Designing a nanobody against a UTRA domain-containing protein

The target is a UTRA domain-containing protein from Streptosporangiaceae.

Target sequence: MESNRRGQAYLTNPEIDSPGELVEAGAVALPNRVATLLDAQPKSRAFLRRHIVIRDGEPTELVSLWLPLELSEGTDLTSGEPLPQGIREHLQARKSVRFDHIVEQITARMPTAGEAKQLGMPKNVPLLAVFGAVRNASGRPLVVVEALLPADRHELEDAYPVT

Starting nanobody, numbered sequentially rather than by an antibody scheme: QVQLVESGGGSVQPGESLRLSCQASGRTDNALYMAWYRQAPGKQRELVARIGLEGAEFYGDSAWGRFTISRDNTRNTVYLQMTSLNVEDTAVYYCNGRFYRSDSGTSRENYWGRGTQVTVSS

A model of the two together, with the target as the first chain:
């Protein structure tokens, strides 16, 4: 059972303390869903910073940070090395932005051939795709955290009071 | 083990184009990402371009707007298309690849080719 608040952990924990490996750090065309979450034009380019998380020698999830190119410029997010601080702390210090809240959306889809290979998962097992859109106090989207979770290895749990 | 072999270097005049290739062989299915670096005489090695497994590209300041990195995963080959070359682009160009070893957990291995010379002179 795993917490449904994955975006907060990935944004606050230093990357050097993560059991993951950086596999993407560059500009790429936005997927349509991420473009919508960022209020960006379809197919526009953005910065992708992606890790494969490895636990006990096995890949467990792909975690992606998507951000506008101008937000990535002049930051250590463009480095090929793990960050010694959390993404929120780094961006707030370098770019004068303030993370206020996250809106999370969860969906399911089949993996691409590349995703199945990277995650060591069967092609007939779906992914849980968790999108955390991070917003400032005025509601403007700043970044999107995407977690791709093989559905046969993960179960998301959320507990809250009944009123 | 991974071996990286560069090709495509040579001598050209200012304004001309070259395409560098880097063929990766061996245990290439665990690649993290691939890059081109260069080192001019008397200078430190600098990043030229980087490309991730799914094609995310990053360019160093000297390459931006003039060079294009690409990869062909079916041939395990990374390319650097260089256009509008000038004298300052004269350097040895090195292919770099980062690979992880799953049998050692999150251990990273960093491989370098032997380099290919690019010379731009009138």
């Amino acid at each position: 059972m795993e917490s449904n608040r994955r975006g907060q952990a990935y944004l606050t924990n230093p990357e050097i303390d993560s059991p993951g490996e950086l596999v993407e750090a560059g500009a790429v065309a936005l997927p349509n869903r991420v473009a919508t979450l960022l209020d960006a034009q379809p197919k526009s380019r953005a910065f992708l910073r992606r890790h494969i998380v490895i636990r006990d020698g096995e890949p467990t999830e792909l975690v992606s940070l998507w951000l506008p190119l101008e937000l990535s410029e002049g930051t250590d997010l463009t480095s090929g090395e793990p960050l010694p601080q959390g993404i929120r702390e780094h961006l707030q210090a370098r770019k004068s932005v303030r993370f206020d809240h996250i809106v999370e959306q969860i969906t399911a889809r089949m993996p691409t051939a590349g995703e199945a290979k990277q995650l060591g998962m069967p092609k007939n097992v779906p992914l849980l795709a968790v999108f955390g859109a991070v917003r400032n106090a005025s509601g403007r989207p700043l970044v999107v955290v995407e977690a791709l979770l093989p559905a046969d290895r993960h179960e998301l749990e959320d507990a809250y009071p009944v009123t | 083990q991974v071996q990286l072999v560069e090709s495509g270097g040579g001598s050209v005049q200012p304004g001309e184009s070259l395409r560098l290739s880097c063929q990766a062989s061996g245990r290439t299915d665990n690649a993290l990402y691939m890059a081109w670096y260069r080192q001019a005489p008397g200078k430190q090695r600098e990043l030229v371009a980087r490309i991730g497994l799914e094609g995310a590209e990053f360019y160093g300041d000297s390459a931006w707007g003039r060079f294009t990195i690409s990869r062909d995963n079916t041939r395990n080959t990374v390319y650097l298309q260089m256009t509008s070359l000038n004298v300052e682009d004269t350097a040895v160009y090195y292919c770099n690849g980062r690979f992880y070893r799953s049998d050692s957990g999150t251990s990273r291995e960093n491989y370098w080719g032997r380099g290919t010379q690019v010379t731009v002179s009138s």

All structures and binding outcomes here are computational predictions, and none has been measured.

1. Problem: Could Gly52→Ala with Glu57→Leu, both in CDR2, weaken the interaction with the target? Solution: Yes, it likely weakens it greatly, so the starting design remains the current lead. Binder Glu57 shares a backbone hydrogen bond with target Ala27 and a salt bridge with target Arg45, while binder Gly52 grazes target Val23 and Glu24. The candidate has no reliable placement. Leucine cannot form the salt bridge, and alanine may crowd a close approach.

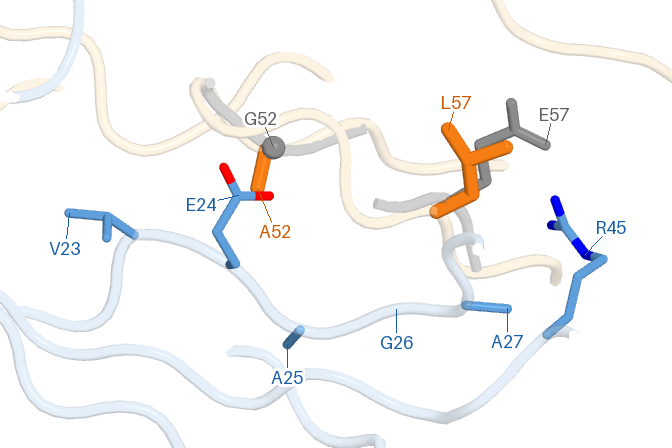
Glu57→Leu and Gly52→Ala overlaid on the lead's pose, with old side chains gray, new ones orange, and target residues including Glu24, Ala27 and Arg45 blue. Throughout, dashed lines are the polar contacts of just the one model drawn; the discussion ignores those that don't recur across predictions.

2. Problem: Does Glu54→Ser in CDR2 with Tyr100→Phe in CDR3 weaken or strengthen the binder's grip? Solution: Neither; the predicted grip is essentially unchanged, and the lead stays. Serine gives up a salt bridge with target Arg50 but adds a side-chain hydrogen bond to target Glu24, perhaps an even trade. Either ring at binder position 100 rests against target Ile54.

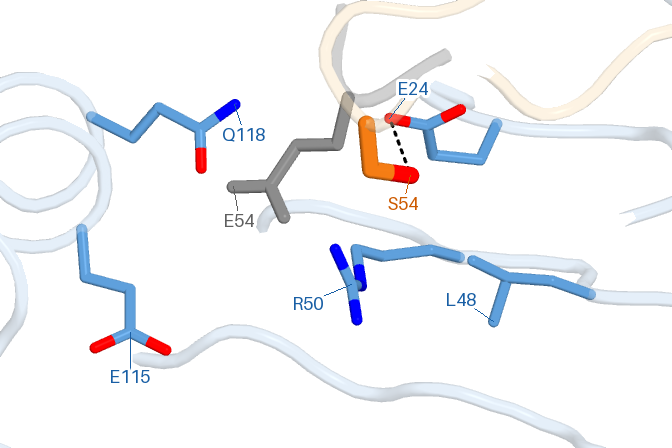
Glu54→Ser beside target Glu24, Leu48 and Arg50.

3. Problem: Would a candidate with Asp29→Phe, Tyr100→Lys and Thr106→Asn be preferred over the current lead? Solution: No, the lead is predicted to bind far better. Binder Asp29 in CDR1 and Thr106 in CDR3 only brush target Lys117 and Glu21, respectively, whereas binder Tyr100 covers target Ile54. Charged lysine may suit that hydrophobic spot poorly, but no trustworthy complex emerges to confirm this.

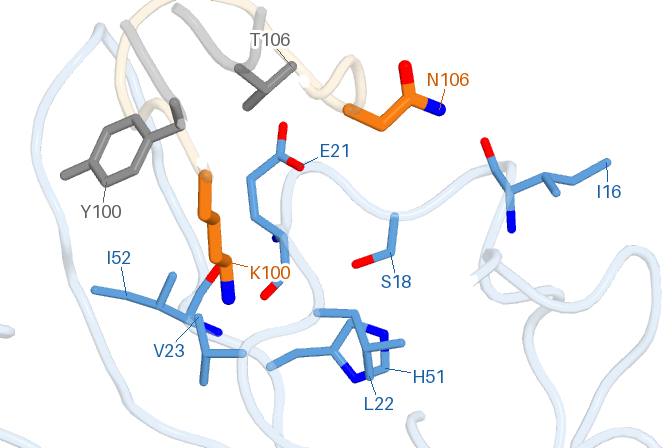
Thr106→Asn and Tyr100→Lys overlaid on the lead's pose near target Glu21, Val23 and Ile52.

4. Problem: Is binding up, down or flat after Asn30→Gly, Glu54→Ser and Phe58→Leu? Solution: Up, by prediction, and this candidate becomes the lead. In CDR2, Phe58 meets only target Thr78, while Leu58 also reaches target Gly26 and Phe47. Binder Ser54 hydrogen-bonds to target Glu24 and Arg50 in place of the salt bridge, and binder position 30 has no lasting contact either way. The nanobody shifts: its Gly55 backbone bonds to target Glu24 and its Arg98 pairs with target Glu21, while its Tyr33 and Arg50 lose bonds to the target backbone. Smaller side chains may permit this seating, though no single substitution can claim the gain.

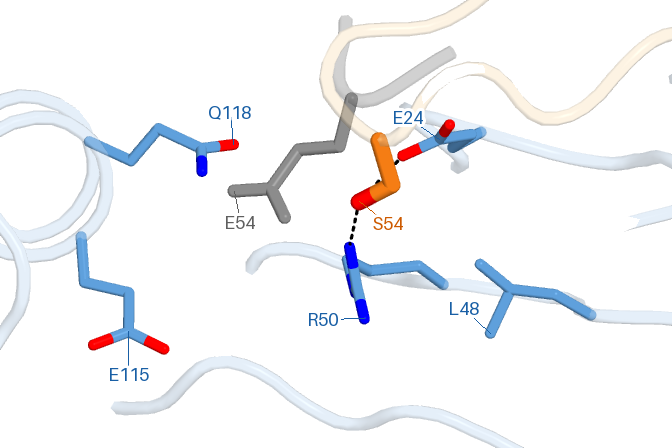
Glu54→Ser among target Glu24, Arg50 and Gln118.

5. Problem: Could Glu57→Pro with Leu58→Met weaken the interaction? Solution: Yes, it likely weakens it severely, and the lead stands. Binder Glu57 pairs backbone to backbone with target Ala27, and binder Leu58 nestles against target Gly26, Phe47 and Thr78. The candidate finds no convincing position. Proline lacks an amide hydrogen and restricts the backbone, so it may spoil that pairing; methionine may also fit less well.

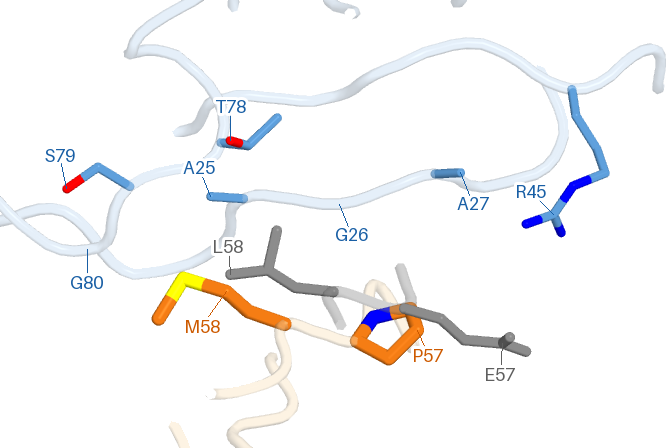
Leu58→Met and Glu57→Pro near target Gly26, Ala27 and Thr78.

6. Problem: Do Leu32→Ser, Leu53→Lys and Arg108→Tyr loosen or tighten the grip? Solution: They are predicted to loosen it greatly and are dropped. Binder Leu53 leans on target Gln118 and bonds through its backbone to target Glu24, while binder Leu32 in CDR1 and Arg108 in CDR3 make only glancing contacts. Replacing two leucines with polar residues may cost packing, but the new arrangement is too uncertain to tell.

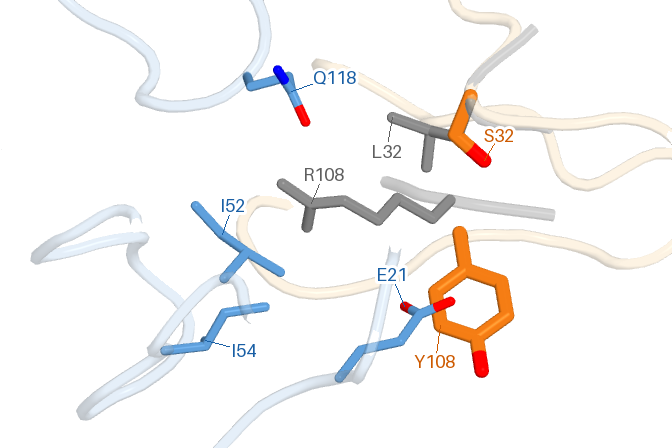
Arg108→Tyr and Leu32→Ser overlaid on the lead's pose near target Glu21, Ile52, Ile54 and Gln118.

7. Problem: Would Arg50→Gln, Gly52→Tyr and Ser54→Asn, all in CDR2, engage the target better than the lead does? Solution: No, the lead should bind far better. Its Arg50 bonds to the backbone of target Gly80, its Gly52 skims target Glu24, and its Ser54 bonds to target Glu24 and Arg50. The candidate cannot be placed dependably. A tyrosine ring replacing glycine plausibly obstructs the loop, although the other substitutions also alter hydrogen-bonding groups.

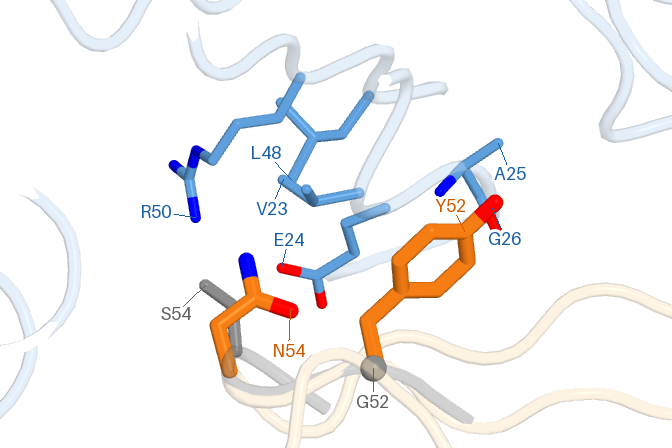
Ser54→Asn and Gly52→Tyr overlaid on the lead's pose near target Val23, Glu24 and Arg50.

8. Problem: Up, down or flat: where does binding go after Leu32→Asn, Arg50→Asn and Ala56→Pro? Solution: Far down in the prediction, leaving the lead in place. Binder Ala56 lies against target Glu24, Gly26 and Val28, and its backbone bonds to that glutamate. Proline cannot donate such a bond, and the short Asn50 of the binder may not reach target Gly80. Without a credible complex, both explanations remain inferences.

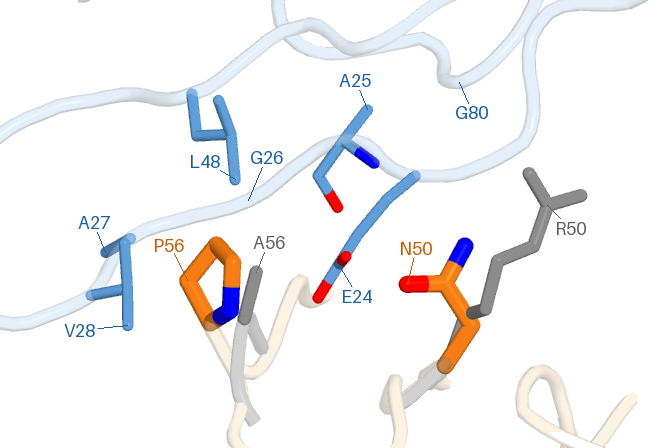
Ala56→Pro and Arg50→Asn overlaid on the lead's pose near target Glu24, Val28 and Gly80.

9. Problem: Could Leu53→Thr, Ser54→Gly and Gly55→Tyr weaken the interaction? Solution: Yes, a large loss is expected, and the lead is kept. In the lead, all three CDR2 residues hydrogen-bond to target Glu24 through their backbones; the candidate has no well-defined binding mode. Removing serine's hydroxyl forfeits its side-chain bonds, and tyrosine may resist a turn that glycine adopts easily.

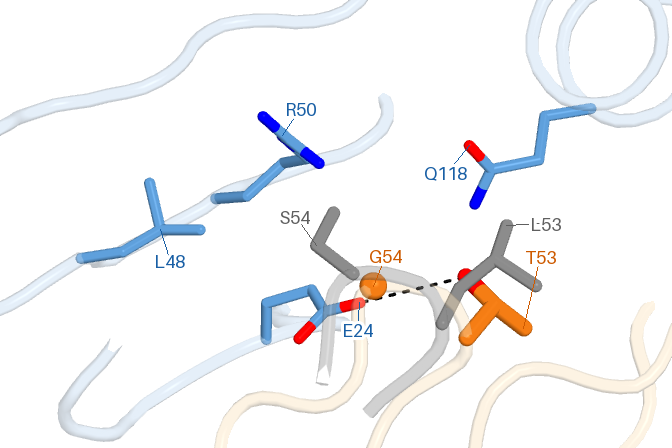
Ser54→Gly and Leu53→Thr beside target Glu24, Arg50 and Gln118.

10. Problem: Does Leu53→Phe with Ser102→Pro weaken or strengthen the grip? Solution: It weakens the modelled grip sharply, so the lead holds. Binder Phe53 keeps leucine's contact with target Gln118 and adds target Arg50, but loses the backbone bond to target Glu24. Despite some new packing elsewhere, binder Glu57 releases target Ala27, and binder Leu58 leaves target Gly26 and Phe47. The ring may lever CDR2 off the strand. Binder position 102 has no stable contact before or after, though proline could reshape CDR3.

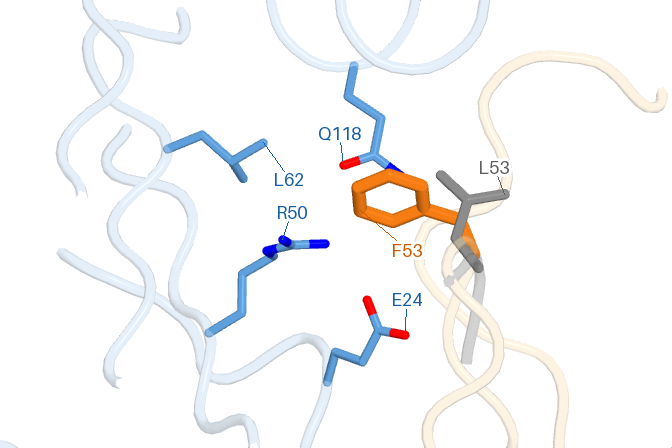
Leu53→Phe among target Glu24, Arg50, Leu62 and Gln118.

11. Problem: Would a candidate with Ser54→Glu, Ser102→Gly and Arg108→Phe be preferred over the lead? Solution: No, the lead is predicted to bind better. Binder Phe108 settles against target Glu21 and Ile54, which arginine only skims. Binder Glu54 regains its salt bridge with target Arg50 but sits near the like charge of target Glu24, which loses its bond to binder Gly55. Repulsion may outweigh the gains.

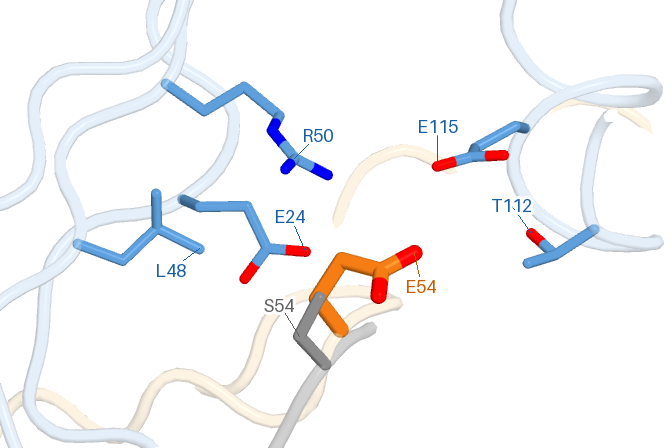
Ser54→Glu near target Glu24, Arg50 and Glu115.

12. Problem: Does binding rise, fall or stay flat after Leu32→Phe, Ala56→Asp and Ser102→Arg? Solution: Predicted binding falls steeply, and the lead is unchanged. Binder Ala56 fits closely against target Glu24, Gly26 and Val28, so aspartate would bring extra bulk and negative charge beside a glutamate. The other two positions have little or no contact in the lead. That points to the aspartate, but the candidate's placement is unresolved.

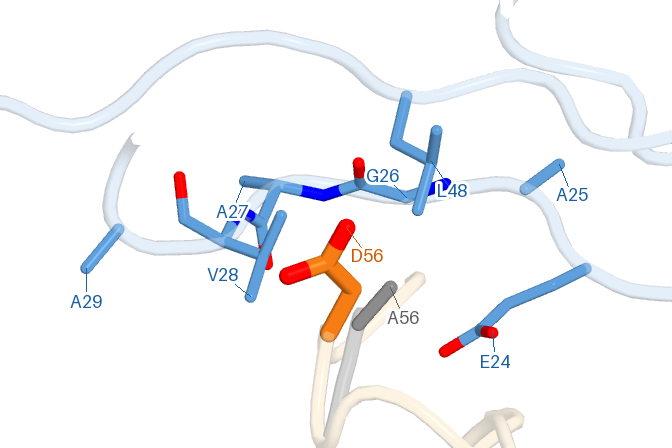
Ala56→Asp overlaid on the lead's pose near target Glu24, Gly26 and Val28.

13. Problem: Could Leu53→Ser with Arg108→Phe weaken the interaction? Solution: Unlikely; it should strengthen it, and both substitutions enter the lead. Binder Ser53 gives up leucine's packing against target Gln118 but preserves the backbone bond to target Glu24. Binder Phe108 turns arginine's faint contacts into packing against target Glu21, Ile52 and Ile54, and binder Tyr100 also reaches target Ile52. A ring plausibly suits these isoleucines, although candidate 11 shows that Phe108 does not guarantee a gain.

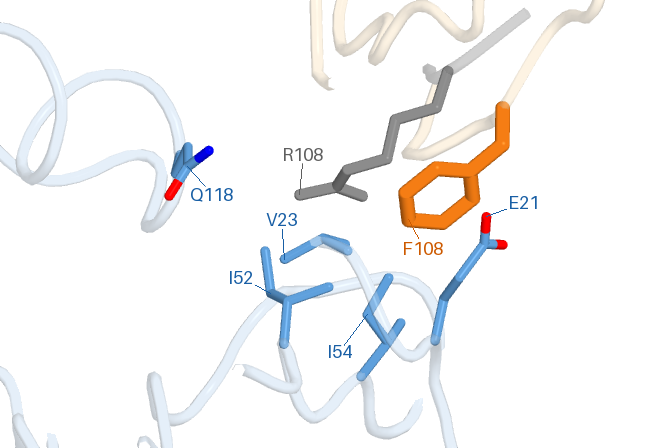
Arg108→Phe beside target Glu21, Ile52 and Ile54.

14. Problem: Do Gly30→Leu, Ser53→Lys and Leu58→Phe loosen or tighten the grip? Solution: They are expected to loosen it greatly and are discarded. In the lead, Gly30 hardly reaches target Lys117, Ser53 bonds to target Glu24, and Leu58 sits against target Gly26, Phe47 and Thr78. The candidate yields no dependable contacts to explain the loss. Binder Lys53 also appears in candidate 6, making it suspect, but it is never tested alone.

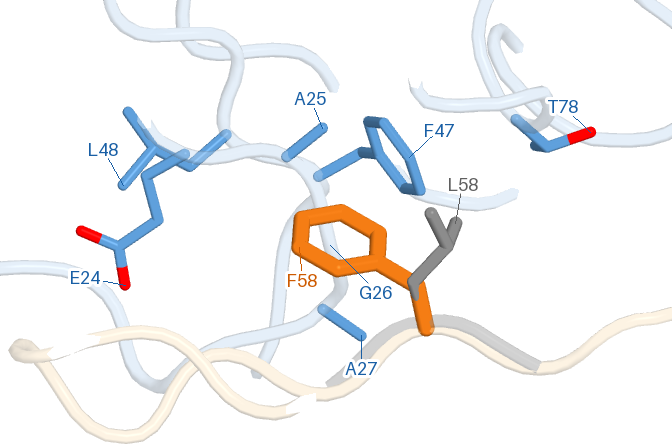
Leu58→Phe overlaid on the lead's pose near target Gly26, Phe47 and Thr78.

15. Problem: Would Tyr100→Phe with Thr106→Val be preferred over the current lead? Solution: Yes, it is predicted to bind better and takes over. Binder Phe100 loses tyrosine's hydrogen bond to the target Gln118 backbone but extends its packing from target Ile52 and Gln118 to Ile54 and Pro59. Binder Val106 stays on target Ile54 and trades a bond to the target Gly57 backbone for contact with target Glu58. Binder Phe108 leaves both isoleucines. Nonpolar coverage may matter more here than the two hydroxyls, though Phe100 brings no evident gain in candidate 2.

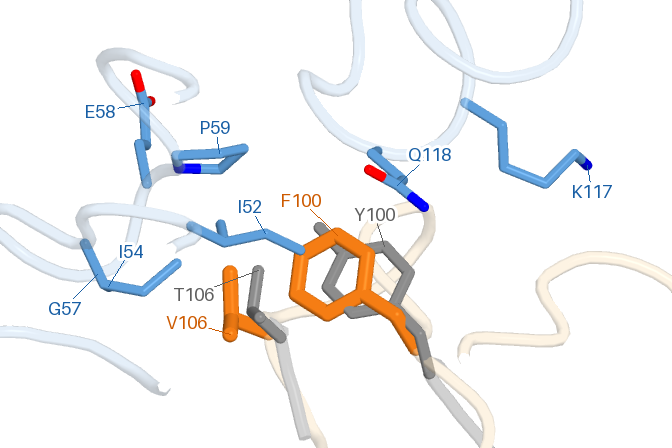
Tyr100→Phe and Thr106→Val among target Ile52, Ile54, Glu58, Pro59 and Gln118.

Candidate 15 is the best overall and is predicted to bind far better than the start, with a confidently modelled interface. It carries Asn30→Gly, Leu53→Ser, Glu54→Ser, Phe58→Leu, Tyr100→Phe, Thr106→Val and Arg108→Phe.

Final sequence: QVQLVESGGGSVQPGESLRLSCQASGRTDGALYMAWYRQAPGKQRELVARIGSSGAELYGDSAWGRFTISRDNTRNTVYLQMTSLNVEDTAVYYCNGRFFRSDSGVSFENYWGRGTQVTVSS

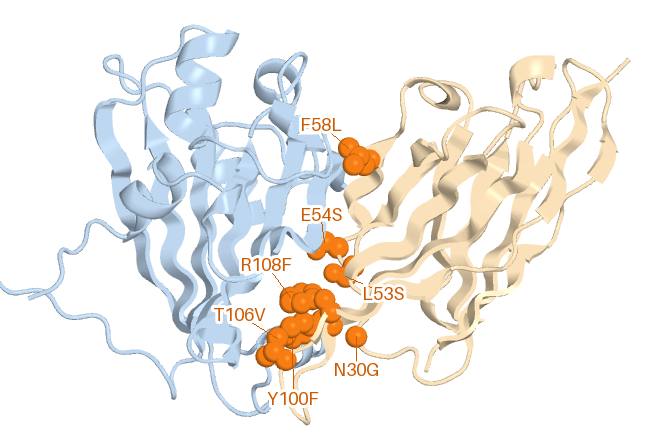
The whole final complex, with the target pale blue, the binder pale orange and side chains that differ from the start as orange spheres.

The predictions favor a compact CDR2, with small residues at binder positions 53 to 56 offering their backbones to target Glu24. Binder Ser54 adds uncharged hydrogen bonds to target Glu24 and Arg50, binder Glu57 pairs with the backbone of target Ala27, and binder Leu58 covers target Gly26 and Phe47.

In CDR3, they favor nonpolar Phe100 and Val106 over the patch around target Ile52 and Ile54, with binder Phe108 and positively charged Arg98 meeting target Glu21. In CDR1, Asp29 pairs with target Lys117, and Leu32 rests on target Val23 and Gln118.

They disfavor bulky or proline substitutions across binder positions 52 to 57, negative charge beside target Glu24, and lysine at binder positions 53 or 100. Each warning is an inference, since every candidate combines substitutions.